The target is an anti-sigma factor antagonist from Modestobacter.

Target sequence: MSAPSGTRDLDVRVGMIDGGCTVTVVGEVDTLGAPVLGGCLDELLACPDVRAVELDLSGVTFLDSAGLTVLVRAHRTAEGSGRVLRLRCGTGRAVLRPLQLTGLVDVLTLADAPDGLSRHLNV

Starting minibinder sequence: SSPPAIMAKYLFHQVAKNIIAVLFVPTEKNVKILEELVDKLEKLIEKYKEEEDIDKDAEDVDDFIDIAKGLLKDIKAELAQ

Structure prediction before any mutation:
């Protein structure tokens, strides 16, 4: 009954840049969308010619624990293979808020780091 | 701040620290630690939700607990495989 083409909530586009690629994400990175993004990042971070990935999350409208898990795993994969993964969070709260609440803004590599945020939480 | 508000801030930071621990090192031990901290935070919030300091930040705390619970559910499912 339901057509798969009409129900997609996440769009992931890859563009080439000097020395790597840009991954642009629009939509919701949740239980349904996170595996799509994760698979894309796994493939790119396994490619020998890709030394840097800029992940543009500025079009993301929702990011839950499944999305956070994908970001952390991609971060670990990049560091383990000598690659760089940079996150562009944009100005909306959908990406930045969960990263700030969890403290991941101090762990992940942000291309547009939030001003005034301490890299060390009081713990 | 009231003693419940001080404890809530402490638990919030401990939960955040252990969310990171589970994300980087997804073991049964780390899951159990996070689970216990989340339970404590949630019970504290429920018991003292009439206090204005805690109610003032209710959306942030609810969102935070939802993130932690979602992570626990996902990682527990992976560990069971």
């Amino acid at each position: 009954m339901s057509a798969p083409s009409g129900t997609r909530d996440l769009d992931v586009r890859v563009g080439m840049i000097d020395g790597g690629c840009t991954v642009t994400v629009v939509g919701e990175v949740d239980t349904l969308g996170a595996p799509v993004l994760g698979g894309c990042l796994d493939e790119l971070l396994a490619c020998p010619d890709v030394r840097a990935v800029e992940l543009d999350l500025s079009g993301v409208t929702f990011l839950d624990s499944a999305g956070l898990t994908v970001l952390v795993r991609a971060h670990r994969t990049a560091e383990g293979s000598g690659r760089v993964l940079r996150l562009r969070c944009g100005t909306g709260r959908a990406v930045l808020r969960p990263l700030q609440l969890t403290g991941l803004v101090d762990v992940l590599t942000l291309a547009d780091a939030p001003d005034g945020l301490s890299r060390h939480l009081n713990v | 701040s009231s003693p419940p508000a001080i404890m809530a801030k402490y638990l919030f930071h401990q939960v955040a620290k252990n969310i990171i621990a589970v994300l980087f090192v997804p073991t049964e031990k780390n899951v159990k630690i996070l689970e216990e901290l989340v339970d404590k935070l949630e019970k504290l919030i429920e018991k003292y939700k009439e206090e204005e300091d805690i109610d003032k930040d209710a959306e942030d705390v609810d969102d935070f607990i939802d993130i932690a619970k979602g992570l626990l559910k996902d990682i527990k499912a992976e560990l069971a495989q």

Every structure and outcome here is computed rather than measured, with each effect judged from a predicted interface.

Q: True or false: changing binder aspartate 60 to glutamate and isoleucine 67 to alanine is predicted to improve on the starting design.

A: False, predicted binding is far worse. Originally, binder Asp60 forms a salt bridge with target Arg97, and binder Ile67 rests against target Pro98. The variant cannot be placed reliably, so its contacts are unknown, and neither change can be singled out.

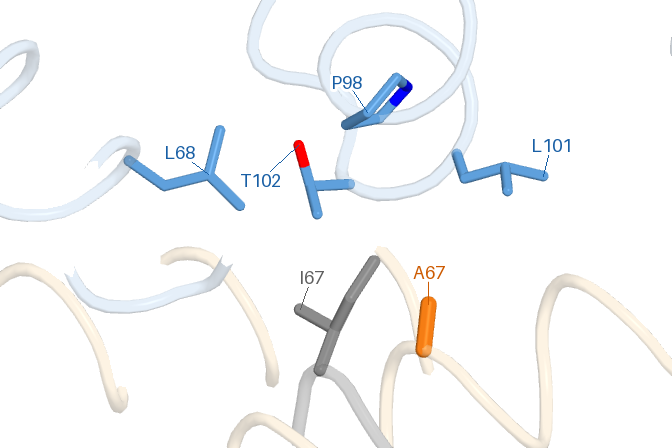
Binder isoleucine 67 to alanine, with the old side chain gray, the new one orange, and target Leu68, Pro98, Leu101 and Thr102 blue. Throughout, dashed lines are the polar contacts of just the one model drawn; the text goes by what most predictions agree on, which may be fewer bonds.

Q: Does changing binder isoleucine 20 to tryptophan disrupt the modelled association?

A: Yes, it is predicted to disrupt it severely. Isoleucine lies against target Gly103 and Leu104. Tryptophan keeps Gly103, reaches Val107 and hydrogen bonds to the Thr102 backbone, but loses Leu104. Despite the added contacts, the large ring probably fits this patch poorly.

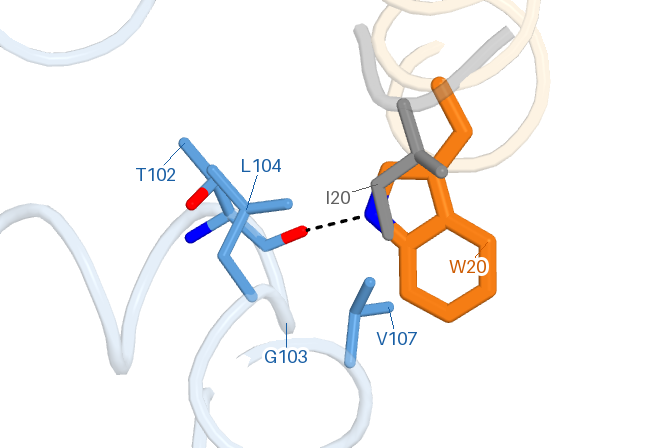
Binder isoleucine 20 to tryptophan, with target Thr102, Gly103, Leu104 and Val107.

Q: Would a design changing binder histidine 13 to phenylalanine and leucine 23 to isoleucine be preferred over the running best?

A: No, the running best is predicted to bind far better. Binder residue 13 goes from no stable contact to grazing target Val123. Residue 23 keeps target Val72 but loses Thr69, and neighboring binder Phe24 loses target His75. Branching nearer the backbone may unsettle this packing, though the change at 23 is not tested alone.

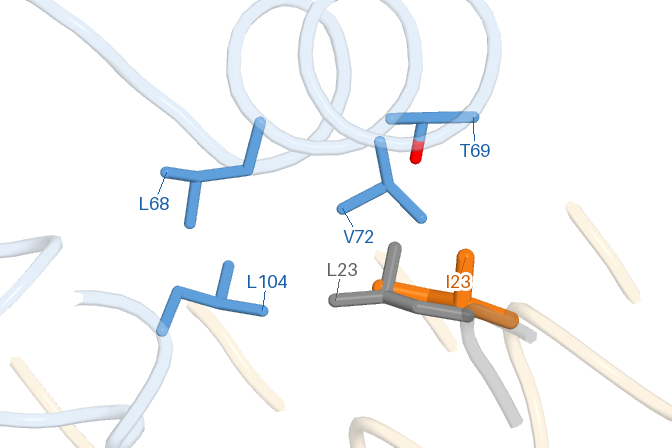
Binder leucine 23 to isoleucine, with target Leu68, Thr69, Val72 and Leu104.

Q: Rate changing binder phenylalanine 12 to tyrosine and aspartate 57 to isoleucine: helps, hurts, or neutral?

A: It helps predicted binding, and both changes enter the running best. Phenylalanine only brushes target Leu101, whereas tyrosine, with its added hydroxyl, hydrogen bonds to that residue's backbone. Binder residue 57, previously without a steady partner, lightly meets target Asn122 and Val123. Either change could supply the gain.

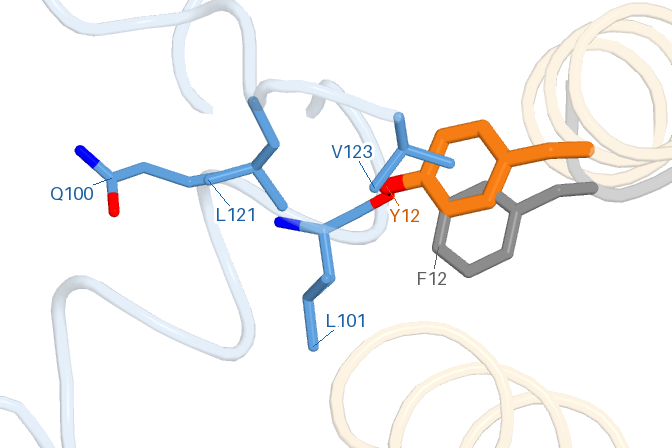
Binder phenylalanine 12 to tyrosine, with target Gln100, Leu101, Leu121 and Val123.

Q: Is changing binder alanine 16 to isoleucine predicted to strengthen or weaken binding?

A: It is predicted to weaken it. Alanine skims target Leu101 and Thr102, while isoleucine presses against Thr102. Closer contact does not itself explain the loss, but there may be room here for only a small side chain.

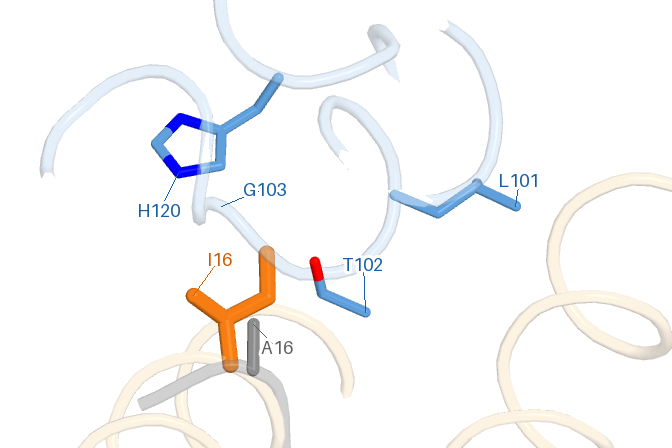
Binder alanine 16 to isoleucine, with target Leu101, Thr102, Gly103 and His120.

Q: Does changing binder aspartate 63 to asparagine give better predicted affinity than the running best has?

A: No, far poorer predicted affinity. Aspartate lies against target Arg97 and forms a salt bridge with it, while asparagine holds no lasting contact. The two are similar in size, which points to the negative charge as what matters.

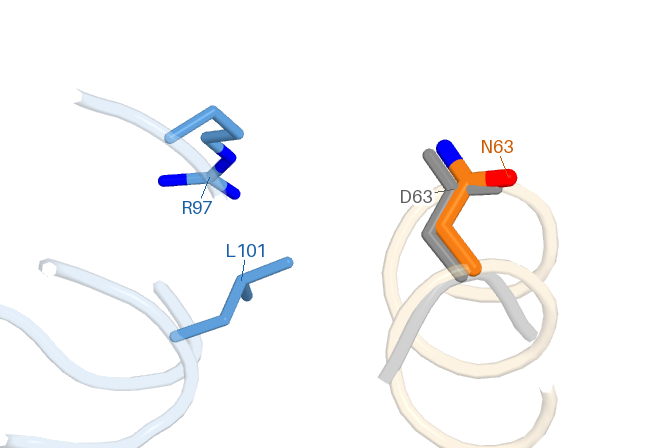
Binder aspartate 63 to asparagine, with target Arg97 and Leu101.

Q: True or false: a design changing binder tyrosine 12 to arginine would outperform the running best.

A: False, it is predicted to underperform. The hydrogen bond to the backbone of target Leu101 gives way to a glancing contact. Arginine can donate hydrogen bonds too, but its flexible chain may position a donor less well than a rigid ring does.

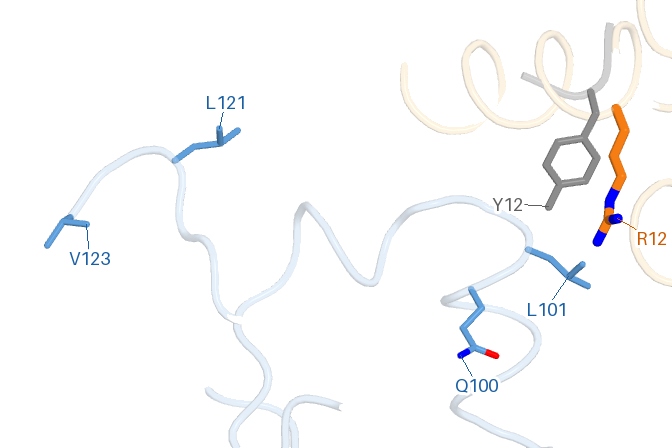
Binder tyrosine 12 to arginine, with target Gln100, Leu101, Leu121 and Val123.

Q: Does changing binder isoleucine 19 to serine disrupt association with the target?

A: Yes, modelled association is greatly disrupted. Isoleucine sits against target Thr102, whereas serine finds no steady partner, and binder Ile20 also loses target Leu104. Small, polar serine probably cannot replace the nonpolar surface offered to the threonine.

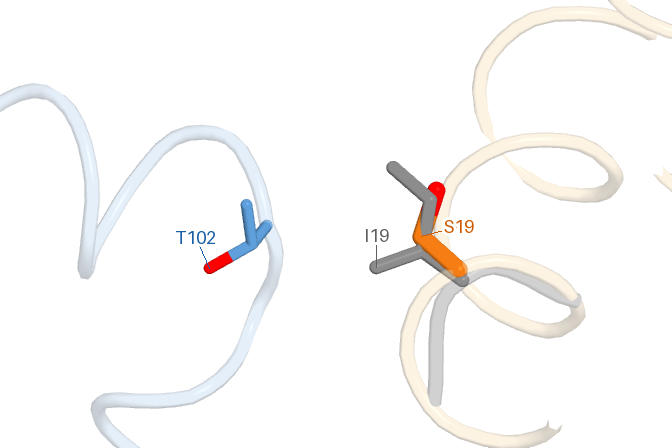
Binder isoleucine 19 to serine, with target Thr102.

Q: Would a design changing binder isoleucine 19 to arginine be preferred for engaging the target?

A: No, the running best is expected to bind far better. Isoleucine's contact with target Thr102 has no clear counterpart, because the variant's placement is uncertain. Together with serine, this suggests that the position needs nonpolar character, for which length is no substitute.

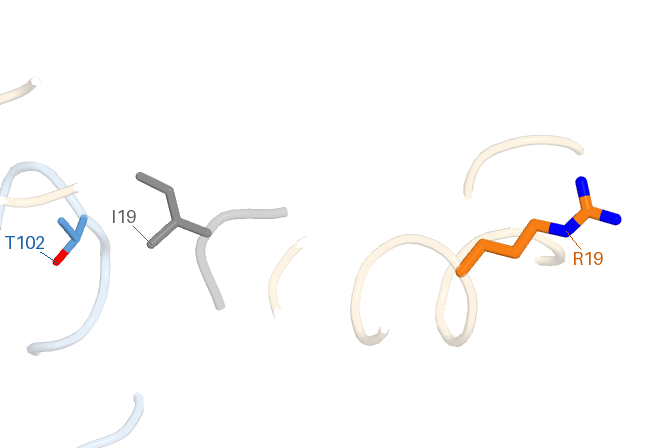
Binder isoleucine 19 to arginine, overlaid on the earlier design's pose, with target Thr102.

Q: Rate changing binder leucine 71 to asparagine: helps, hurts, or neutral?

A: It hurts predicted binding badly. Leucine leans on target Ser65, and the variant yields no dependable arrangement to compare. A polar amide may be costly to bury here, even beside a serine.

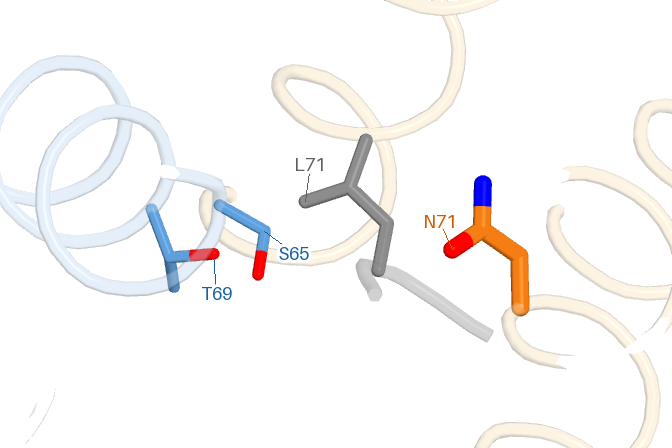
Binder leucine 71 to asparagine, overlaid on the earlier design's pose, with target Ser65 and Thr69.

Q: Is changing binder aspartate 74 to leucine predicted to strengthen or weaken binding?

A: It is predicted to strengthen it, and the change joins the running best. A hydrogen bond to target Ser65 is traded for packing against Ser65 and Ala66, while binder Ile67 and Leu71 gain backbone hydrogen bonds with that serine. Leucine plausibly covers these small residues without the cost of stripping water from a charge.

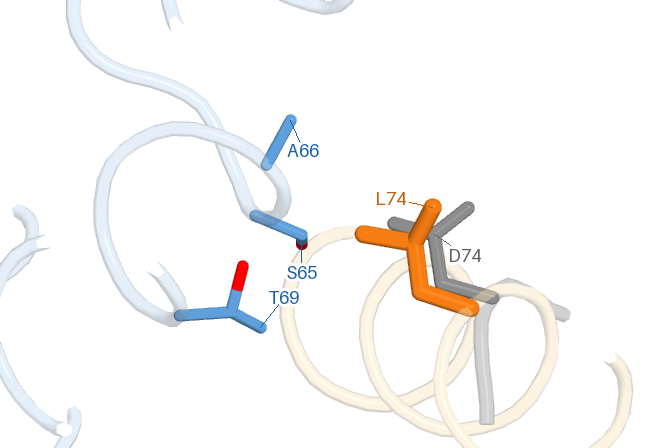
Binder aspartate 74 to leucine, with target Ser65, Ala66 and Thr69.

Q: Does changing binder tyrosine 12 to isoleucine and leucine 74 to methionine give better predicted affinity?

A: No, computed affinity is far poorer. Binder residue 12 keeps target Leu121 but loses His120 and the hydrogen bond to Leu101. Methionine retains target Ser65 and Ala66 and adds Thr69, although binder Leu71 stops packing against Ser65. The missing hydrogen bond is a plausible cause, but the two effects cannot be separated.

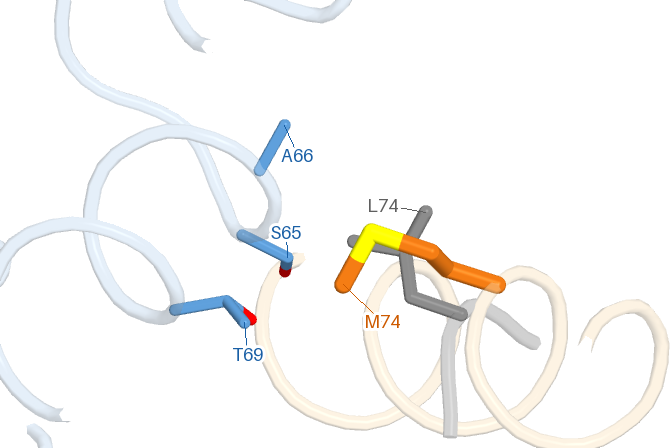
Binder leucine 74 to methionine, with target Ser65, Ala66 and Thr69.

Q: True or false: a design changing binder histidine 13 to glutamine and glycine 70 to serine would outperform the running best.

A: False, it is expected to bind less well. Binder residue 13 loses a faint contact with target His120, and residue 70 grazes target Ser65 either way. Nearby, binder Leu74 loses that serine, and binder Ile67 shifts from target Thr102 to Leu101. These mixed shifts offer no clear explanation.

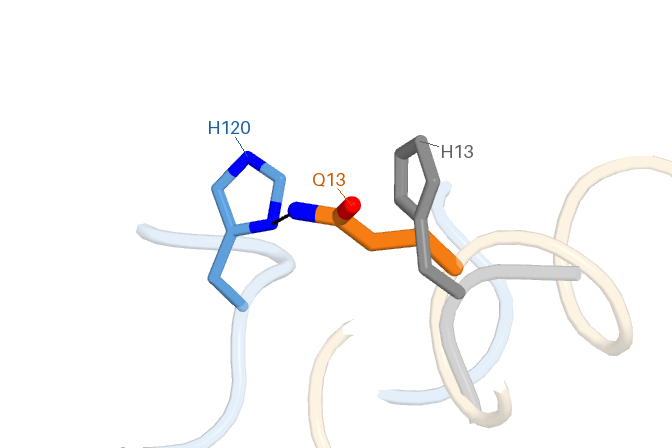
Binder histidine 13 to glutamine, with target His120.

Q: Does changing binder phenylalanine 64 to leucine disrupt association with the target?

A: No, predicted association is promoted, and the change is carried forward. Phenylalanine contacts target Leu101, while leucine meets both Leu101 and Thr102. Binder Ala16 also settles against target Thr102, and binder Tyr12 shifts its packing from target His120 and Leu121 to Leu101 and Val123. The smaller side chain may let both binder helices seat more closely.

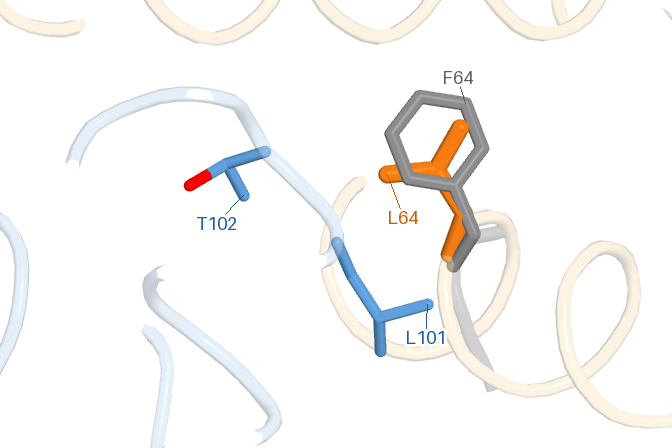
Binder phenylalanine 64 to leucine, with target Leu101 and Thr102.

Q: Would a design changing binder glutamate 78 to valine be preferred over the running best?

A: No, predicted binding is about the same, so glutamate stays. Valine gives up the salt bridge to target Arg73 and makes no stable contact in its place. That pair, near the binder's end, may be too exposed to water to contribute much.

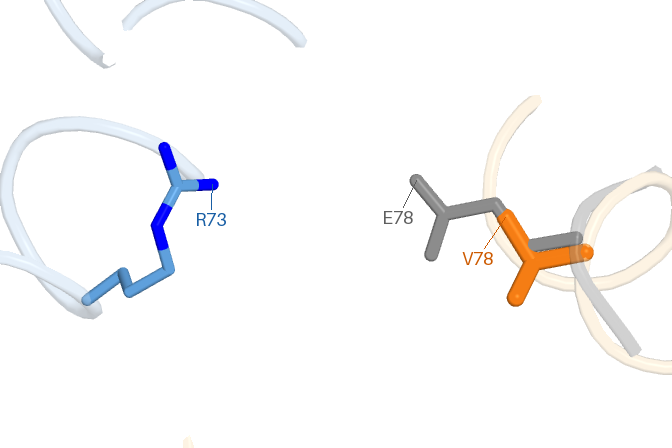
Binder glutamate 78 to valine, with target Arg73.

Q: Rate changing binder tyrosine 12 to arginine and leucine 64 to phenylalanine: helps, hurts, or neutral?

A: It hurts predicted binding greatly. Arginine merely brushes target Leu101, losing tyrosine's hydrogen bond and its packing against Leu101 and Val123. Phenylalanine keeps target Leu101 but loses Thr102. Each residue is the poorer choice in an earlier single comparison, so both probably contribute.

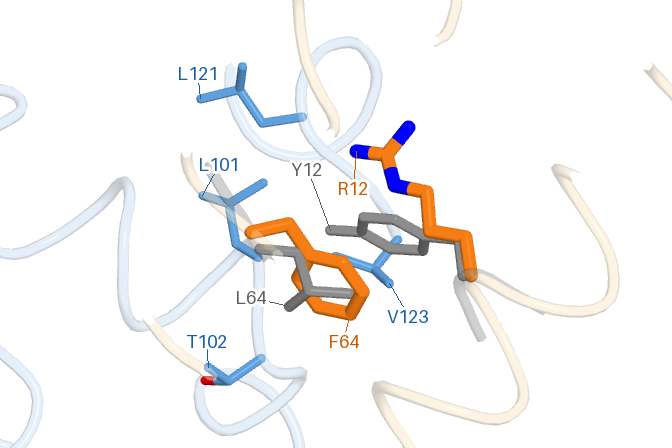
Binder tyrosine 12 to arginine and leucine 64 to phenylalanine, with target Leu101, Thr102, Leu121 and Val123.

The best design overall changes phenylalanine 12 to tyrosine, aspartate 57 to isoleucine, phenylalanine 64 to leucine and aspartate 74 to leucine. Its interface is modelled with confidence, and it is predicted to bind far better than the start.

Final sequence: SSPPAIMAKYLYHQVAKNIIAVLFVPTEKNVKILEELVDKLEKLIEKYKEEEDIDKIAEDVDDLIDIAKGLLKLIKAELAQ

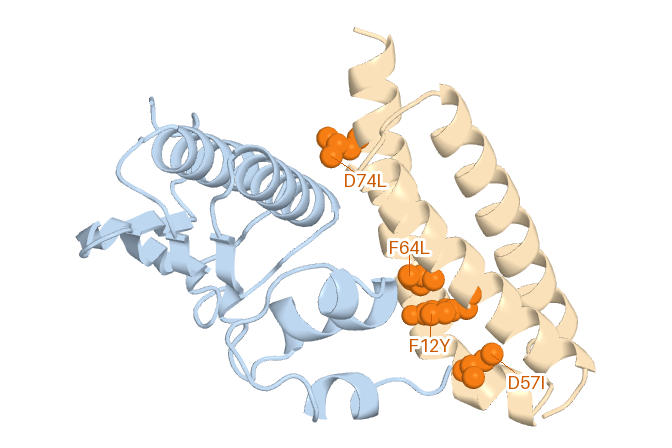
The whole final complex, with the target pale blue, the binder pale orange and the side chains that differ from the start as orange spheres.

The predictions favor a binder that covers target Leu101 through Leu104 with closely fitted nonpolar side chains: alanine at binder position 16, isoleucine at 19 and 20, and leucine at 64. They also favor Tyr12 for its hydrogen bond to the target backbone, a negative charge at 63 facing target Arg97, and leucines at 71 and 74 along the target helix bearing Ser65. Binder Leu23, Ile57, Asp60 and Ile67 are worth keeping, though each is tested only alongside another change. Binder Phe24 contacts the target around Val72 and Arg76 but is never varied, while the salt bridge from binder Glu78 appears dispensable.

On the binder, the predictions argue against extra bulk at 16, 20 and 64, polar replacements at 19 and 71, arginine at 12, and losing the charge at 63.